# Tuning a minibinder against a cotton RNase H domain

The target is an RNase H type-1 domain-containing protein from Gossypium (cotton), possibly a single domain of a longer chain, and the binder is a 73-residue miniprotein.

Target sequence: MIHWNPPPSNWVKMNVDTGFSTAKQLATSGFVIKNEEGLILGSGFRVHNLVTTTTVAEAITTLHGLQFAYDMGFSQIILESNSKLTIKNLTFPGGDYSETRSVTWNTKVWVGSLSGCRFKFTTRKGNSVVHALEEKGLMTLEDYFWVEDASMEAKELADADRRFQQPS

Starting binder: MLSRERLERILAENRELIEEMERLEIERGTRIGPPGMSLEEYMREVARRPGAEEKLRRILRVARRLVERARAQ

The site combines an exposed strand of the target, running from D143 to V147, with a helical surface bearing F68, D71 and M72. A second target strand, R46 to N49, lies at the border. In the starting design, binder residues G29, R31 and G33 form backbone hydrogen bonds with target D143 and F145, while the binder's third helix lies across D71, M72, F145 and V147.

All structures and binding outcomes here are computed; none comes from a measurement. Each step makes one mutation in the best design so far, called the reference, and compares the two.

## Step 1: R69T

The R69T mutation is predicted to improve affinity over the starting design. Binder R69, on the third helix, forms a salt bridge with target D71. The short, uncharged threonine gives this up and only grazes target R46.

The surrounding interface also shifts. Binder V62 moves from target D71 and M72 to F145, R65 meets target W110, and R31 gains a hydrogen bond to target Y144, while G29 loses its backbone bond to target D143. The benefit may come from this resettling, or from removing a positive charge near R46. R69T is carried into the reference.

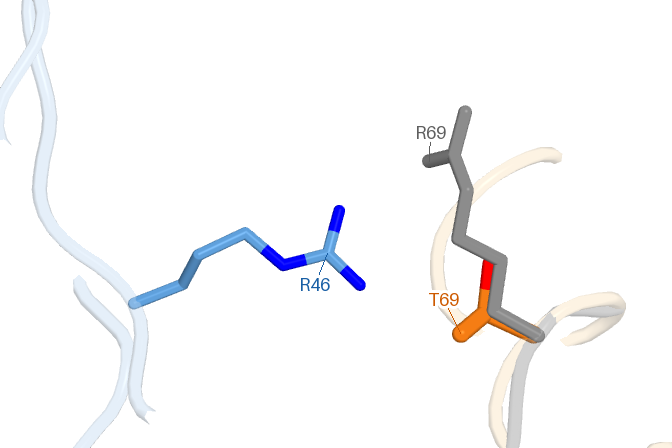
R69T beside target R46, with the old binder laid onto the new pose; the old side chain is gray, the new one orange and target residues blue. Throughout, dashed lines are the polar contacts of just the one model drawn; the text follows the consensus of the predictions, so the two can differ.

## Step 2: L66Q

Once L66Q is introduced, the binder is expected to hold the target more tightly. Leucine at this third-helix position rests against target F145. Glutamine keeps that contact and adds a hydrogen bond to target R46.

The position lies between an aromatic ring and a charged group. Glutamine probably suits it because its methylene groups can lie against the ring while its neutral amide accepts a hydrogen bond, which leucine cannot do. L66Q joins the reference.

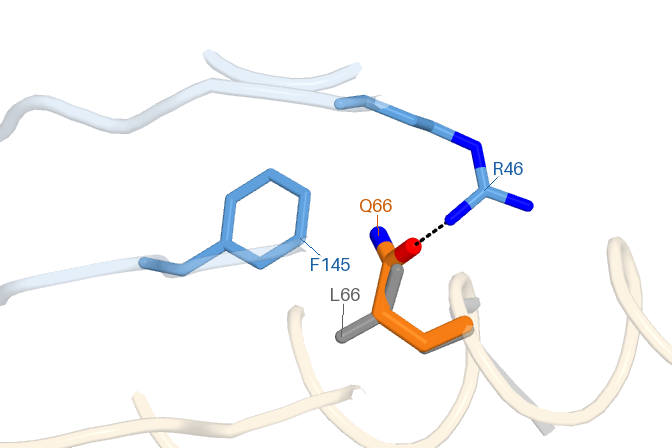
L66Q with target R46 and F145.

## Step 3: V62L

The model estimates that V62L diminishes binding. Binder V62, one helical turn from Q66, sits against target F68 and F145. Leucine retains F68 and reaches M72, but loses F145.

Both side chains are hydrophobic, so the likely difference is shape: the compact valine may fit between the two rings better than the longer leucine. The reference keeps V62.

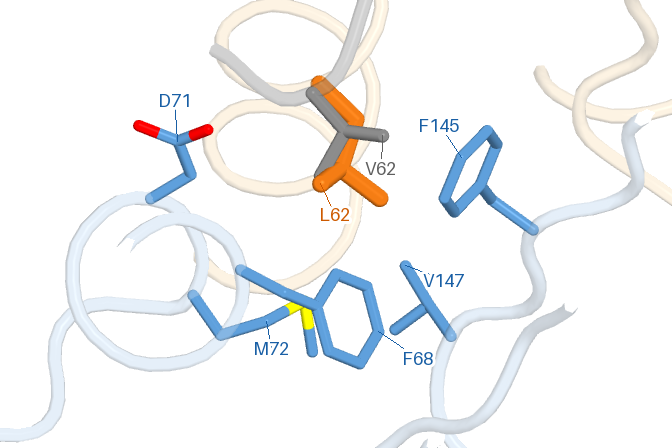
V62L among target F68, D71, M72, F145 and V147.

## Step 4: Q66E

In the Q66E variant, predicted recognition of the target is poorer. Glutamate preserves the contact with target F145 and turns the hydrogen bond to target R46 into a salt bridge. Binder R65 also gains a contact with target Q67.

However, the new negative charge lies close to target D143, and repulsion plausibly outweighs the salt bridge. With both an acid and a base nearby, position 66 appears best served by a polar but neutral group. Q66 stays.

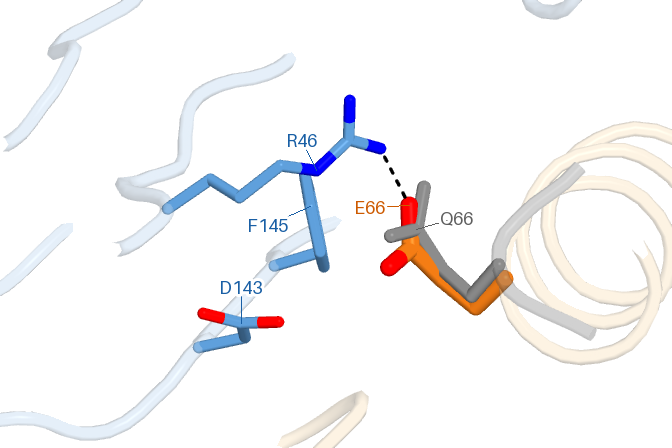
Q66E with target R46, D143 and F145.

## Step 5: T30E

The T30E mutation seems to hurt badly, with a large drop in predicted binding. T30 lies on the binder's short strand, where it touches target D143 and hydrogen bonds to it. Glutamate still touches D143, but replaces the hydrogen bond with a close approach of like charges. The bond from binder Q66 to target R46 also disappears.

As in step 4, an acid beside D143 is the probable cause, this time with no salt bridge in compensation. The mutation is discarded.

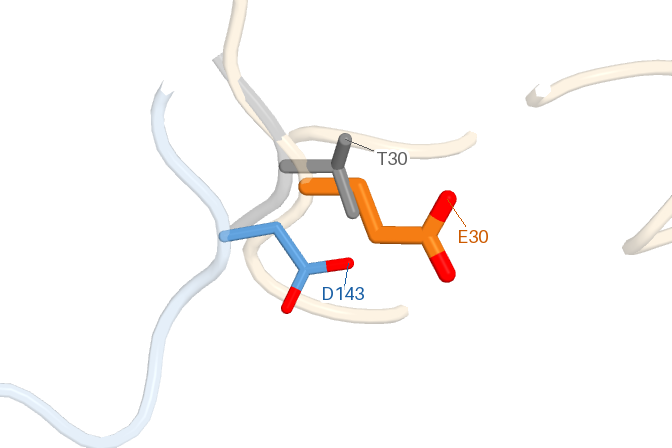
T30E beside target D143.

## Step 6: R58T

For the R58T variant, the modelled interface binds about as well as the reference. Binder R58 extends from the third helix to touch target M72, F74 and V147, and hydrogen bonds to the backbone of M72. Threonine keeps only a side-chain contact with M72, while binder R65 picks up target Q67.

The contacts do not explain why so much can be lost so cheaply. Since the mutation brings no advantage, R58 remains.

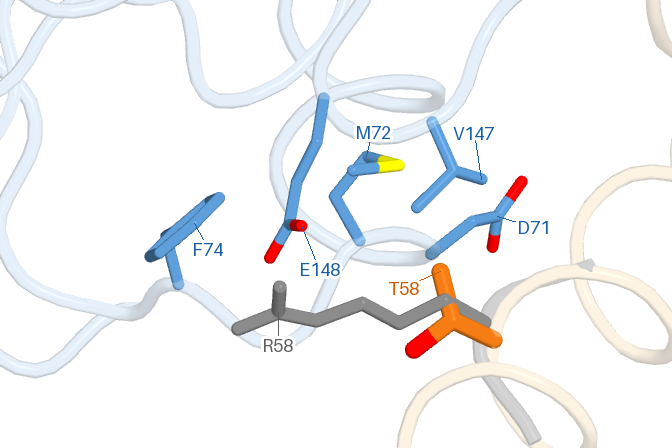
R58T with target D71, M72, F74, V147 and E148.

## Step 7: T30S

The predicted affinity of T30S is a large improvement over the reference. Serine, like threonine, touches target D143 and hydrogen bonds to it, so the visible changes lie nearby. The backbone of binder G33 gains a hydrogen bond to target Y144, and R65 contacts target Q67. Binder Q66 leaves target F145 and forms a hydrogen bond to D143.

Removing threonine's methyl group may let the strand and helix settle more closely around D143. Together with step 5, this suggests that position 30 favors a small, uncharged side chain with a hydroxyl. T30S enters the reference.

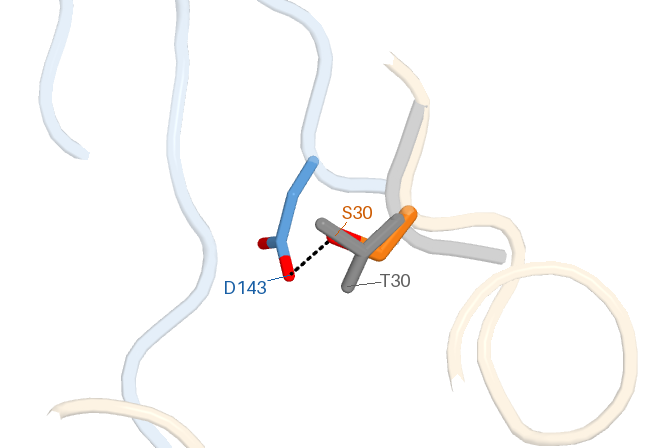
T30S beside target D143.

## Step 8: K55Q

With K55Q in place, the binder is predicted to bind much as before. Binder K55, early in the third helix, forms a salt bridge with target E148, and glutamine substitutes a neutral hydrogen bond. Elsewhere, binder R31 loses a salt bridge to target E142.

Exposed ion pairs often contribute little because water competes for both partners, which may account for the tolerance. The reference retains K55.

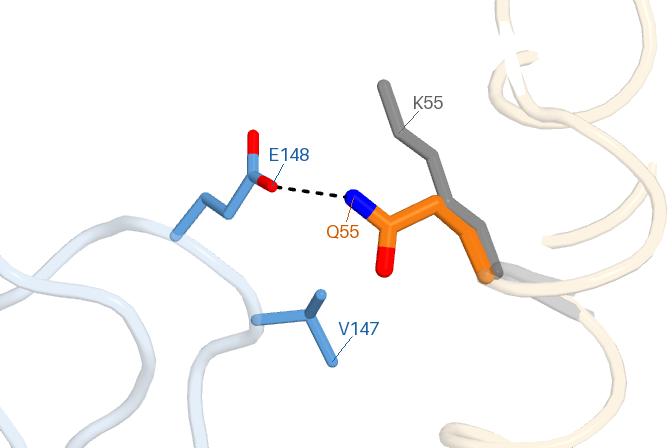
K55Q near target V147 and E148.

## Step 9: G29N

The model estimates that G29N leaves binding essentially unchanged. G29, in the loop just before the binder's strand, only brushes target E142 and D143. Asparagine leans against E142 and makes a backbone hydrogen bond with D143, and binder Q73 gains a hydrogen bond to target H48.

Meanwhile, binder R28 loses its hydrogen bond to the backbone of target V47, and S30 loses its bond to D143. Gains and losses appear to cancel, and G29 is kept.

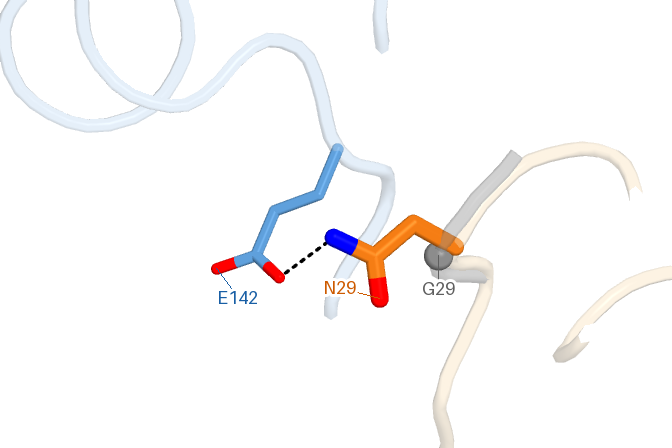
G29N next to target E142.

## Step 10: G29P

In the G29P variant, predicted recognition of the target is intact but no better. Proline, like asparagine, contacts target E142 and allows the backbone bond with D143. Binder R28 now lies against D143, and Q66 shifts its packing from D143 to target F145. The S30 hydrogen bond is lost again, as is the contact between binder P35 and target Y144.

Three very different residues thus perform alike at position 29, suggesting a permissive site. Both substitutions also show that the S30 hydrogen bond can be lost without a net penalty. The reference is unchanged.

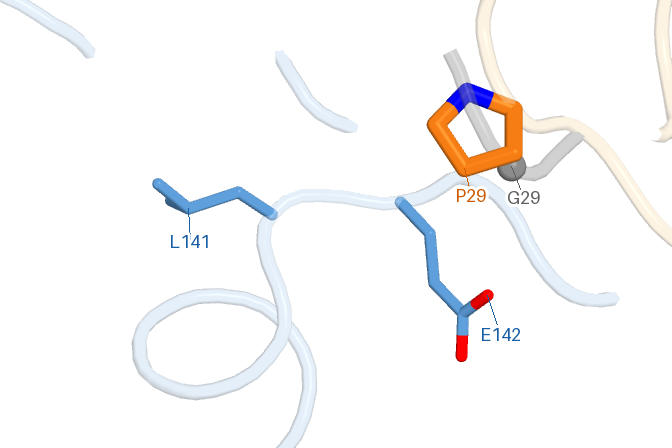
G29P near target L141 and E142.

## Step 11: Q73L

The Q73L mutation seems to hurt, as predicted binding falls. Q73, the binder's last residue, makes only glancing contact with target V47, H48 and N49. Leucine makes no persistent contact at all.

A polar side chain may suit this exposed edge better than a hydrophobic one, although such faint contacts are a weak explanation. Q73 stays.

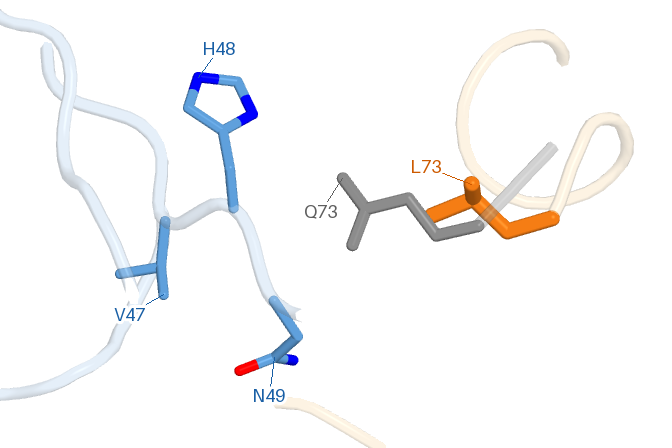
Q73L near target V47, H48 and N49.

## Step 12: R28S

For the R28S variant, the modelled interface binds far worse. From the loop before the binder's strand, R28 forms a salt bridge with target D143 and a hydrogen bond to the backbone of target V47. Serine reaches neither.

Binder S30 also loses its bond to D143, and R31 its salt bridge with target E142. A hydrogen bond from R31 to target Y144 and a contact from Q66 to target F145 do not make up the deficit. Arginine's length and charge probably let it tie two target strands to the binder at once. R28 is retained.

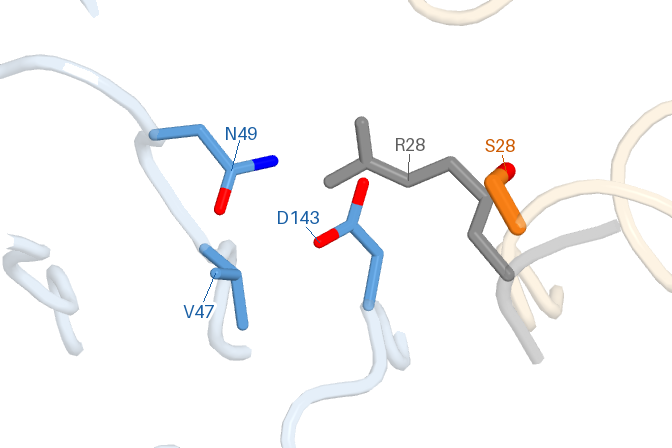
R28S with target V47, N49 and D143.

## Step 13: R61K

The predicted affinity of R61K shows no real departure from the reference. Binder R61, on the third helix, lies against target D71 and hydrogen bonds to its backbone. Lysine loses the bond but keeps the contact.

A long, positively charged side chain appears sufficient beside this acidic residue. With nothing gained, the reference keeps R61.

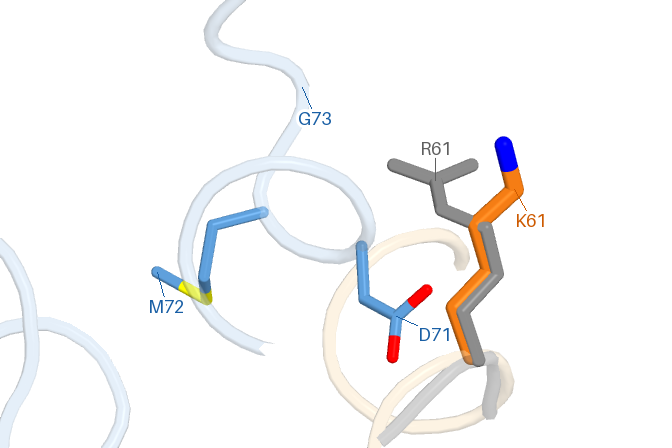
R61K with target D71, M72 and G73.

## Step 14: Y42F

Once Y42F is introduced, the binder is expected to bind about as before. Y42, on the binder's second helix, only skims target V147 in the reference. Without the hydroxyl, the ring rests more fully against that valine.

Salt bridges are lost elsewhere, between binder R31 and target E142 and between binder R58 and target E148. The added hydrophobic contact may offset them, or all these changes may be minor. Y42 remains.

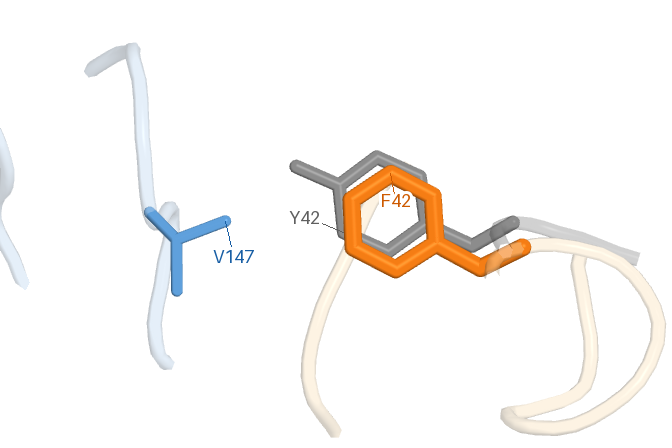
Y42F beside target V147.

## Step 15: R28E

The model estimates that R28E greatly diminishes binding. Glutamate loses both of the arginine's interactions, with target D143 and V47, and finds no stable partner. Binder S30 loses its hydrogen bond to D143, Q66 its packing against D143, and T69 its contact with target R46. New contacts from binder Y42 to the backbone of target V147 and from Q66 to target F145 do not rescue it.

Since neutral serine also causes a large drop, the missing arginine is a likelier explanation than charge repulsion alone. The mutation is discarded.

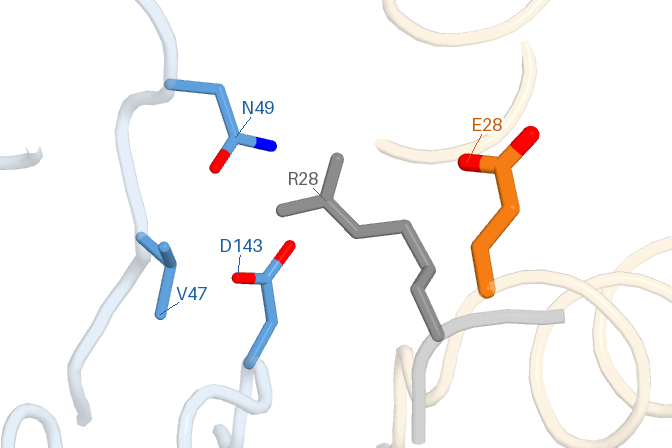
R28E with target V47, N49 and D143.

## The resulting design

The best design combines R69T, L66Q and T30S. It is predicted to bind far better than the starting design, and its interface is modelled with confidence.

Final binder: MLSRERLERILAENRELIEEMERLEIERGSRIGPPGMSLEEYMREVARRPGAEEKLRRILRVARRQVETARAQ

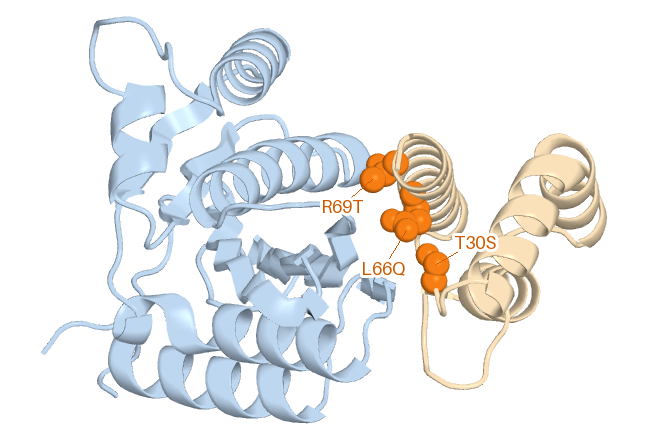
The whole final complex, with the target pale blue, the binder pale orange and the side chains that differ from the start as orange spheres.

## What this target wants from a binder

The predictions favor a binder that pairs with the target's exposed strand, as R31 and G33 do through their backbones, and surrounds target D143 with complementary groups. These are an arginine at binder position 28, a small serine at 30, and a neutral glutamine at 66 that reaches both D143 and target R46. On the third helix, they favor a compact valine at 62 against target F68, M72 and F145, threonine over arginine at 69, and glutamine over leucine at the terminal position 73.

Binder positions 29, 42, 55, 58 and 61 tolerate the substitutions tried, each taken singly. The changes to avoid are removing R28, lengthening V62 to leucine, and placing an acid near target D143, even one that gains a salt bridge with another residue.